# A nanobody against a Francisellaceae DUF3293 protein

An isoleucine sits among charged side chains on a helix of the target, a DUF3293 domain-containing protein from Francisellaceae. The starting nanobody covers this helix and reaches the neighbouring loops with CDR3. All structures and outcomes here are computed predictions, untested by experiment.

Target sequence: MNKVQSQMCDLYFNTLFEVPVKPNKYPTQFAIITAYNPMNKSLSESENISRNKILEKELKQKYDWIYQINGFDKDTKHKENGFMFNAESLDEACNLGEKYSQDAIYFVIDSILYVSKCSKDLREFIKVGGFLARIC

Starting nanobody: QLQLVESGGGLVQAGGSMRLSCAASGSFSGYVDGWHRQAPGKQRELVAAILNGIIYYDDSVKGRFTISRDNTKNTVYLQMNSLKVEDTAVYYCARLSLSIEDNKNYWGQGTQVTVSS

Structure prediction before any mutation:
């Protein structure tokens, strides 16, 4: 009982989101990725911004639905700025998360929020809850 | 022993140009290279970044500054044109690892750029 669950950080299930500029329409599926704090190691704000700006540019080269979305934990006040974008598959999103050394990414399908480890042998949709219920 | 060696700073009049260089050892693959600056009394801010063919510029420098790199010299450049007094700051080069195995980030010592009116 401690395989995937023991590798999944509890904070991923407590994350809330803010969306600074709300899109008019959400696709049926999309991913949420950050380049902040690779492998959950804290970096300075300017280092995190540098990584995120490069990620944003990479996303804009491939996707046409991209919005800022910031994740935070209500209790720890840990906040990571990120992007939601119209990814075509879990593998595509996880490959990108892996490129930016992220432990996990979020994926939304029909308003259900999932989390997945980025590592190729650990990828699976683990249900977190309703996506809209986590928007503040 | 990765080391970043900055050069090119100094005093320049507004409207002038200046080129900063940052020599680094090792591969460019898997690193976000860039320039950051810190003006007196302000926080350090990102100016420009490059990862392979992906380039970012802060809005305040877009169209005036150009980041580039020369793989044969392992050197990252920041060409600064049409300089303004507001560009006065200490400029730092940075190399930020994307590596899963070892998240090492490297910073230069900084070089002063002063733009006089």
């Amino acid at each position: 009982m401690n395989k995937v669950q023991s590798q999944m950080c509890d904070l991923y299930f407590n994350t809330l989101f803010e969306v600074p500029v709300k899109p008019n329409k959400y696709p049926t599926q999309f991913a949420i990725i950050t380049a902040y704090n690779p492998m959950n190691k804290s970096l300075s704000e300017s280092e995190n911004i540098s990584r995120n700006k490069i990620l944003e540019k990479e996303l804009k080269q491939k996707y046409d639905w991209i919005y800022q979305i910031n994740g935070f934990d209500k209790d720890t006040k840990h906040k990571e700025n990120g992007f939601m974008f119209n990814a075509e598959s879990l593998d595509e999103a996880c490959n990108l998360g892996e490129k930016y050394s992220q432990d996990a990414i979020y994926f939304v399908i029909d308003s259900i929020l999932y989390v997945s480890k980025c590592s190729k042998d650990l990828r699976e949709f683990i249900k977190v809850g309703g996506f809209l219920a986590r928007i503040c | 022993q990765l080391q970043l060696v900055e050069s090119g700073g100094g005093l320049v009049q507004a409207g002038g140009s200046m080129r900063l260089s940052c020599a680094a050892s090792g591969s460019f693959s898997g690193y976000v290279d860039g320039w950051h600056r810190q003006a007196p009394g302000k926080q350090r801010e990102l100016v420009a970044a490059i990862l392979n063919g992906i380039i970012y510029y802060d809005d305040s420098v877009k169209g005036r500054f150009t980041i580039s790199r020369d793989n044969t010299k392992n050197t990252v450049y920041l060409q600064m044109n049409s300089l303004k007094v507001e560009d006065t700051a200490v400029y730092y080069c940075a190399r930020l690892s994307l590596s899963i195995e070892d998240n090492k980030n490297y910073w230069g010592q900084g070089t002063q750029v002063t733009v006089s009116s």

Numbering is sequential along each chain and follows no antibody scheme. Both chains have an Ile54, so target residues are always labelled as such, and all others are the binder's. Each step compares script-chosen swaps with the baseline, the best design so far.

## CDR1, CDR2 and CDR3 around the helix

Carrying Val32 to Tyr and Ile50 to Leu, the binder is predicted to attach far less firmly. In CDR1, Val32 rests on target Ile54, which Ile50 of CDR2 only grazes. The variant has no reliable placement, so crowding by the tyrosine ring is only a possibility. The baseline stays.

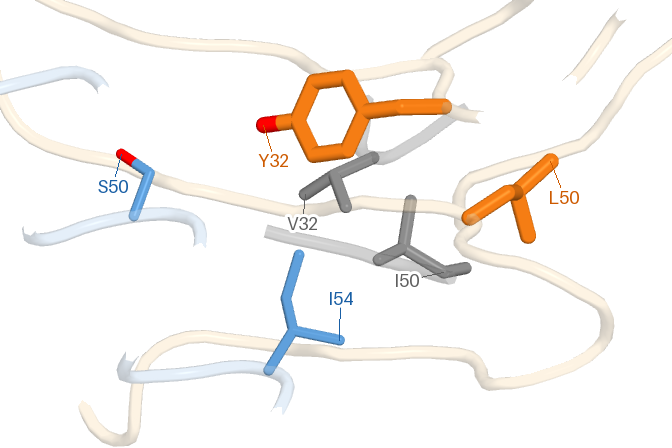
Val32 to Tyr and Ile50 to Leu near target Ser50 and Ile54, with old side chains gray, new ones orange and target residues blue. Here and below, any dashes link polar atoms that lie close in one sampled model; only those that persist from model to model count as bonds in the text.

Swapping Ile55 to Trp and Ser97 to Gln gives a large loss in predicted affinity. Trp55 only brushes target Lys57 and Gln61, while Gln97 keeps the backbone hydrogen bond to target Arg51. In the framework, His36 and Arg44 lose target Ser46, and Leu46 trades target Ile49 for target Ile54, suggesting that the binder shifts. Neither swap is kept.

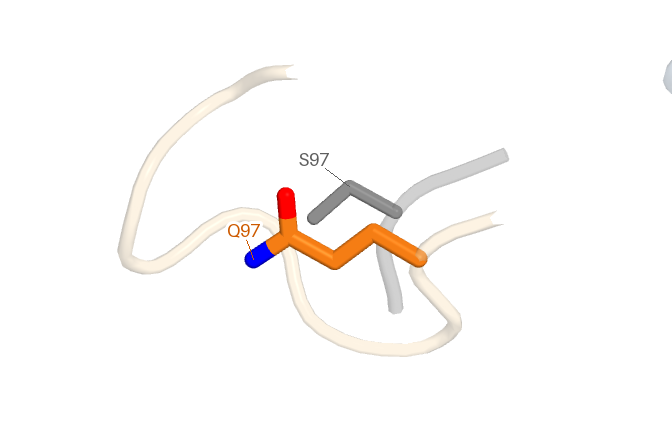
Ser97 to Gln, with no target residue near enough to draw.

For Ile55 to Pro and Asn103 to His, binding is expected to fall sharply. Both original residues are peripheral, Ile55 skimming target Lys57 and Asn103 skimming target Pro38 and Lys41. No dependable complex emerges, perhaps because proline distorts the CDR2 strand, and the pair is dropped.

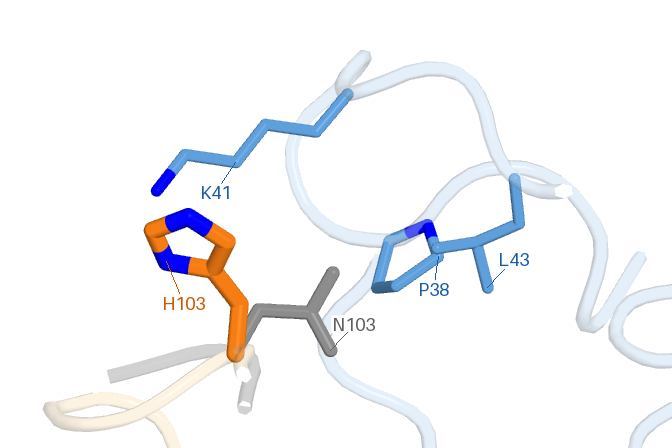
Asn103 to His, overlaid on the baseline pose, near target Pro38, Lys41 and Leu43.

With Val32 to Leu and Leu98 to Ser, the modelled binder holds much less firmly. Val32 meets target Ile54 in the baseline, and Leu98 lies against target Tyr100. Serine would offer that ring little nonpolar surface, but the variant's position is uncertain and either swap could be responsible. Both are discarded.

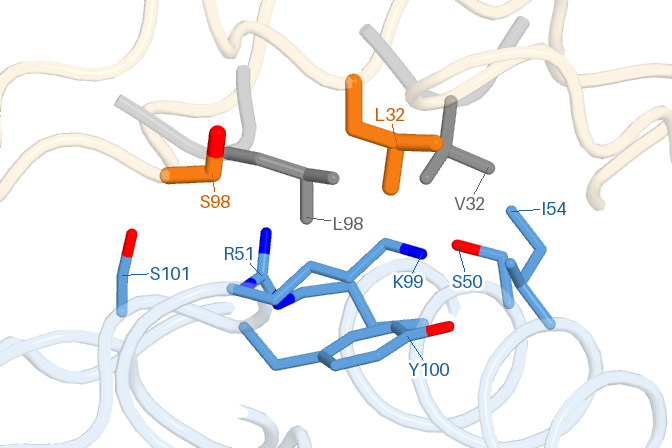
Val32 to Leu and Leu98 to Ser near target Arg51, Ile54, Tyr100 and Ser101.

## The CDR2 edge and CDR3 contacts

The step combining Gly53 to Thr and Ile54 to Lys shows a steep loss in computed affinity. Gly53 has no lasting contact, but binder Ile54 spans target Ile54, Lys57 and Glu58. The variant cannot be placed with confidence; lysine may fit poorly between a hydrophobic side chain and another positive charge. The baseline stands.

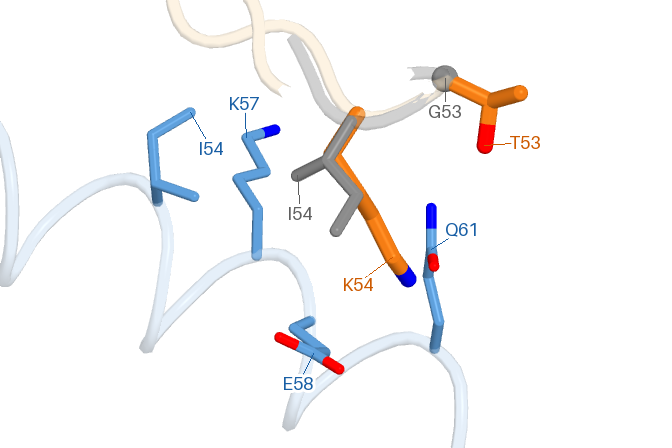
Gly53 to Thr and Ile54 to Lys, overlaid on the baseline pose, near target Ile54, Lys57 and Glu58.

For Ile54 to Ala and Ile100 to Leu, predicted binding drops heavily. Alanine would shorten the reach of binder position 54 toward the helix, while leucine reshapes a side chain that lies on target Met39 and Ser101. No trustworthy pose shows which matters more, and neither is retained.

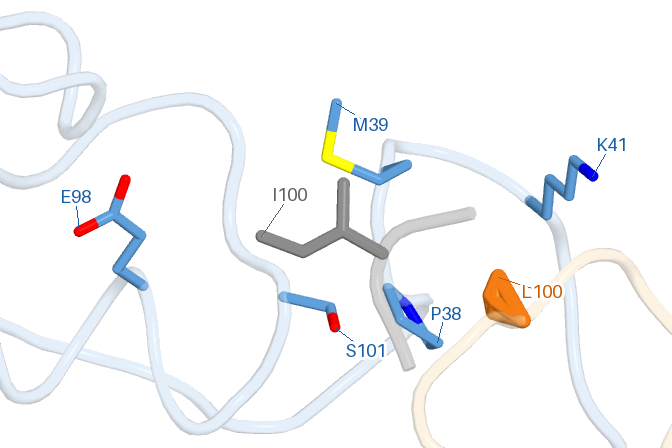
Ile100 to Leu, overlaid on the baseline pose, near target Pro38, Met39 and Ser101.

Carrying Tyr56 to Asp and Leu96 to Val, the binder is expected to attach much more weakly. Tyr56 originally leans on target Lys53, and Leu96 on target Glu47. Although aspartate could pair with lysine, no settled complex appears, possibly because both shorter side chains give up packing. The pair is rejected.

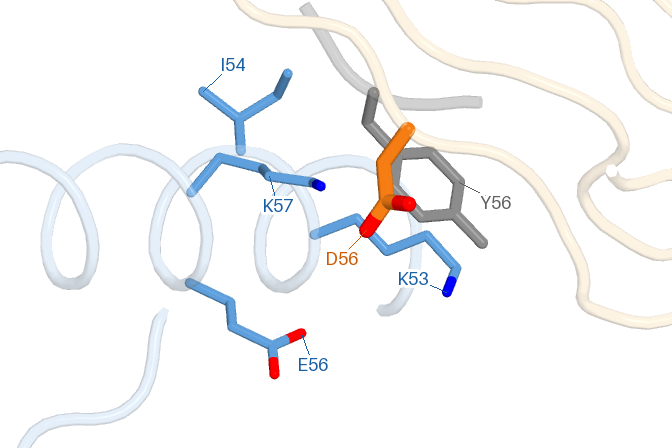
Tyr56 to Asp near target Lys53, Glu56 and Lys57.

Asp33 to Thr with Ile54 to Val brings a large loss in modelled affinity. Position 33 has no regular target partner before or after. Val54 still touches target Ile54 and Lys57 but, one carbon shorter, misses target Glu58. That lost reach may contribute, though an indirect effect of Thr33 cannot be excluded. The baseline is unchanged.

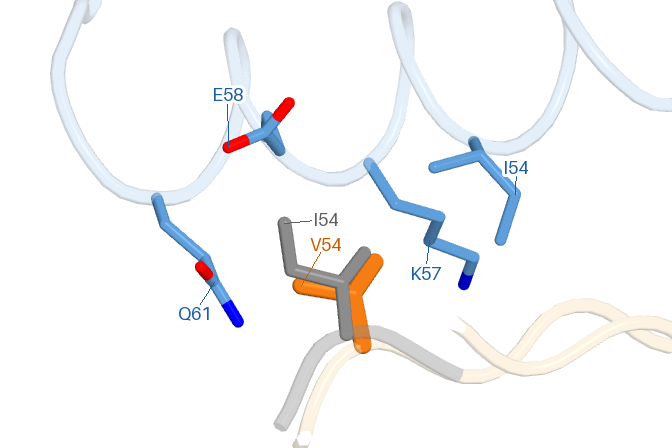
Binder Ile54 to Val near target Ile54, Lys57, Glu58 and Gln61.

For Leu51 to Ile and Ile54 to Trp, the prediction is a steep fall in binding. Both original side chains press on target Ile54. Altered branching and a bulky ring may disrupt this cluster, but the variant's placement is too uncertain to tell. Neither swap goes forward.

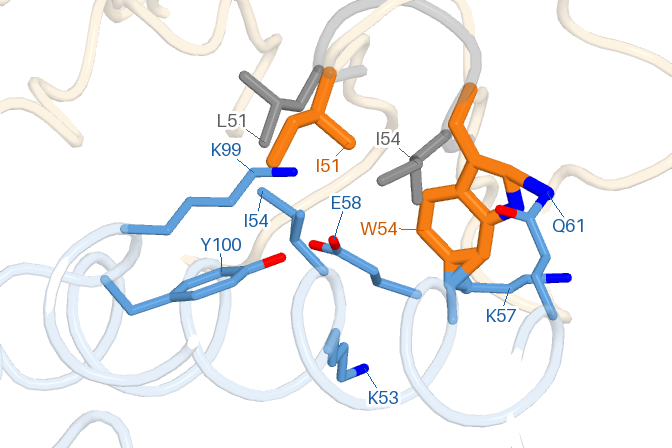
Leu51 to Ile and Ile54 to Trp near target Ile54, Lys57, Glu58 and Tyr100.

## CDR3 and the target loops

With Leu98 to Asp and Ser99 to Tyr, predicted attachment is far weaker. Both original residues make backbone hydrogen bonds to target Ser101, and Leu98 also covers target Tyr100. Burying a charge there would probably be costly, although no reliable pose confirms this. The swaps are set aside.

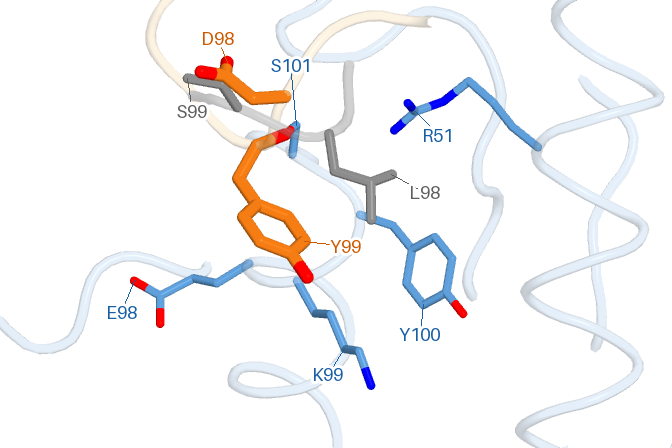
Leu98 to Asp and Ser99 to Tyr near target Arg51, Tyr100 and Ser101.

The variant with Leu51 to Phe and Asn103 to Tyr shows a major loss in computed affinity. Rings replace a leucine that rests on target Ile54 and an asparagine at the fringe of target Pro38 and Lys41. With no convincing complex, the contacts leave the cause open. The starting design remains the baseline.

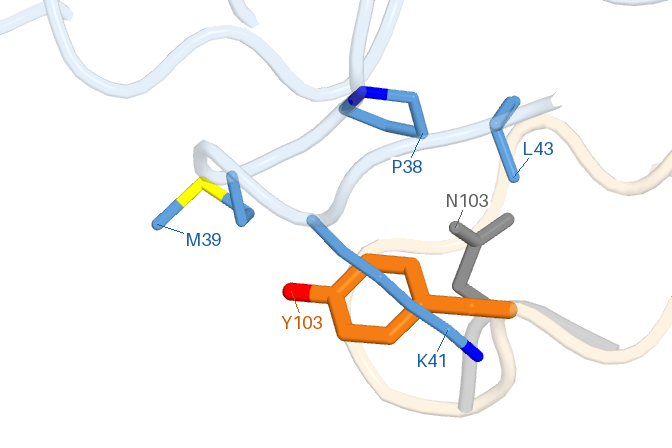
Asn103 to Tyr near target Pro38, Met39, Lys41 and Leu43.

For Ile100 to Pro and Lys104 to Pro, binding is expected to rise. Pro100 settles against target Pro38, giving up the isoleucine's packing on target Met39 and Ser101 and its backbone bond to the latter. Position 104 still has no stable contact. Ser99 gains a hydrogen bond to target Ser101, while Arg44 loses its bond to target Ser46. Proline restricts backbone motion, so the pair may hold CDR3 in a suitable shape. Both swaps enter the baseline.

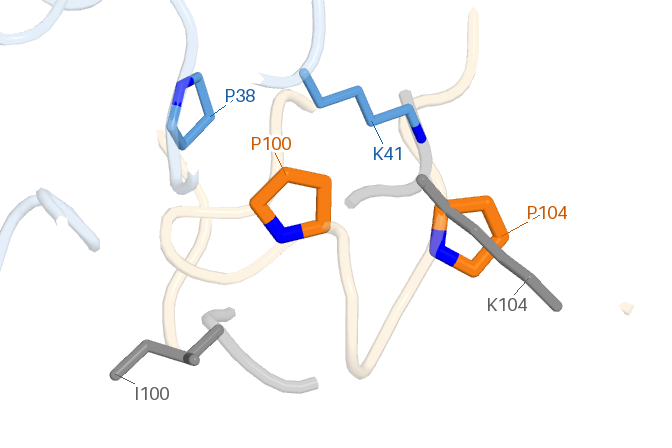
Ile100 to Pro and Lys104 to Pro near target Pro38 and Lys41, with the old binder overlaid on the new pose.

## The helix face at target Arg51 and Ile54

Carrying Gly53 to Ser and Ser97 to Ala, the binder is predicted to attach more firmly. Position 53 still lacks a consistent partner, and Ala97 preserves the backbone bond to target Arg51, which needs no serine hydroxyl. These unchanged contacts do not explain the gain. Both swaps join the prolines in the baseline.

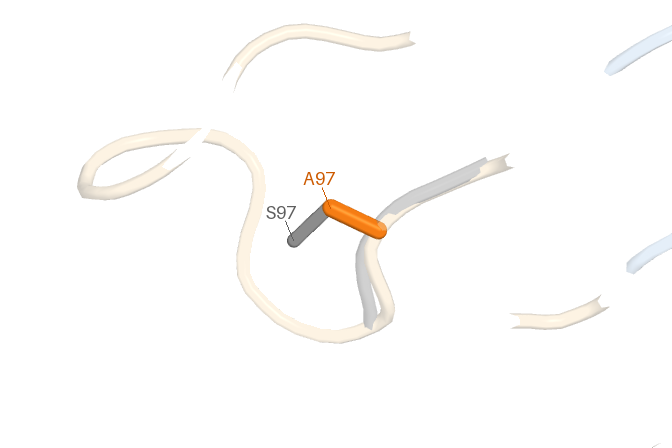
Ser97 to Ala, with no target residue near enough to draw.

Leu51 to Phe with Ile54 to Gln gives a large loss in predicted affinity. Phe51 stays on target Ile54. Gln54 keeps target Lys57 and hydrogen-bonds to target Gln61, but leaves target Ile54 and Glu58. His36 and Arg44 gain hydrogen bonds, while Leu46, Ala49 and Tyr56 lose packing on target Lys53, Ile54 and Lys57, respectively. The new polar contacts apparently cannot make up for looser packing along the helix, and the baseline stays.

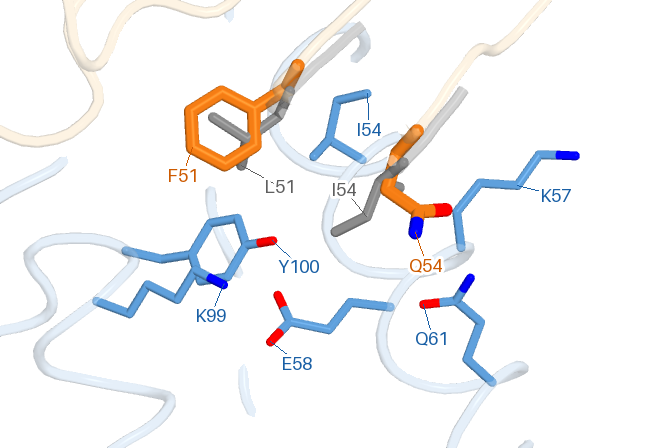
Leu51 to Phe and Ile54 to Gln near target Ile54, Lys57, Glu58 and Gln61.

For Val32 to Ile and Leu96 to Ile, modelled binding rises. Ile32 keeps target Ile54, Ile96 keeps target Glu47, and both now reach target Arg51, plausibly fitting against the nonpolar stem of its side chain. Other gains include a His36 hydrogen bond to target Ser50 and Trp107 packing on target Ser46, while Ser99 loses a bond to target Ser101. Both swaps are kept.

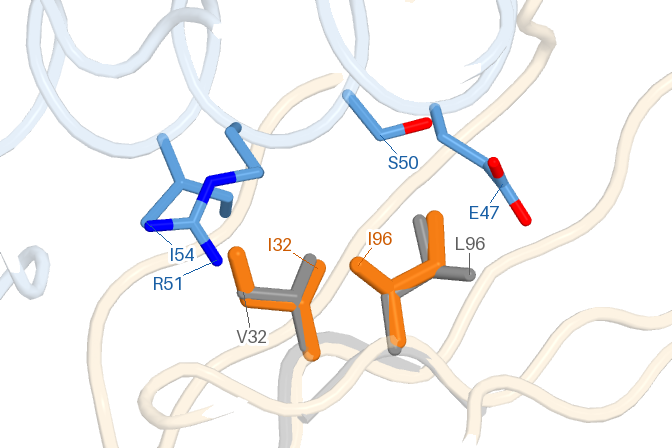
Val32 to Ile and Leu96 to Ile near target Glu47, Ser50, Arg51 and Ile54.

## The whole interface

The best design carries Ile32, Ser53, Ile96, Ala97, Pro100 and Pro104. It is predicted to bind far better than the start, with a confidently modelled interface.

Final nanobody: QLQLVESGGGLVQAGGSMRLSCAASGSFSGYIDGWHRQAPGKQRELVAAILNSIIYYDDSVKGRFTISRDNTKNTVYLQMNSLKVEDTAVYYCARIALSPEDNPNYWGQGTQVTVSS

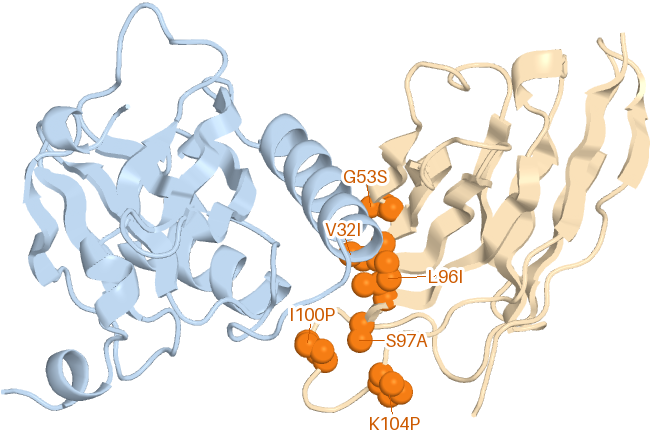
The final complex, with the target pale blue, the binder pale orange and side chains that differ from the start as orange spheres.

The predictions favor aliphatic side chains around target Ile54, supplied by binder Ile32, Ala49, Leu51 and Ile54. Ile32 and Ile96 extend this packing to target Arg51, while Leu46 and Tyr56 cover target Lys53. Hydrogen bonds secure the start of the helix, from His36 to target Ser50 and from Asn105 and Trp107 to target Glu47. In CDR3, the favored arrangement has a small residue at 97, leucine at 98 against target Tyr100, backbone bonds to target Arg51 and Ser101, and prolines at 100 and 104.

Because every swap comes paired, single-position preferences remain inferences. The most consistent is to keep binder Ile54, since variants with Lys, Ala, Val, Trp or Gln there all fare far worse. The predictions also argue against aromatic rings at 32 or 51, small polar or acidic residues at 98, and trading helix packing for extra hydrogen bonds.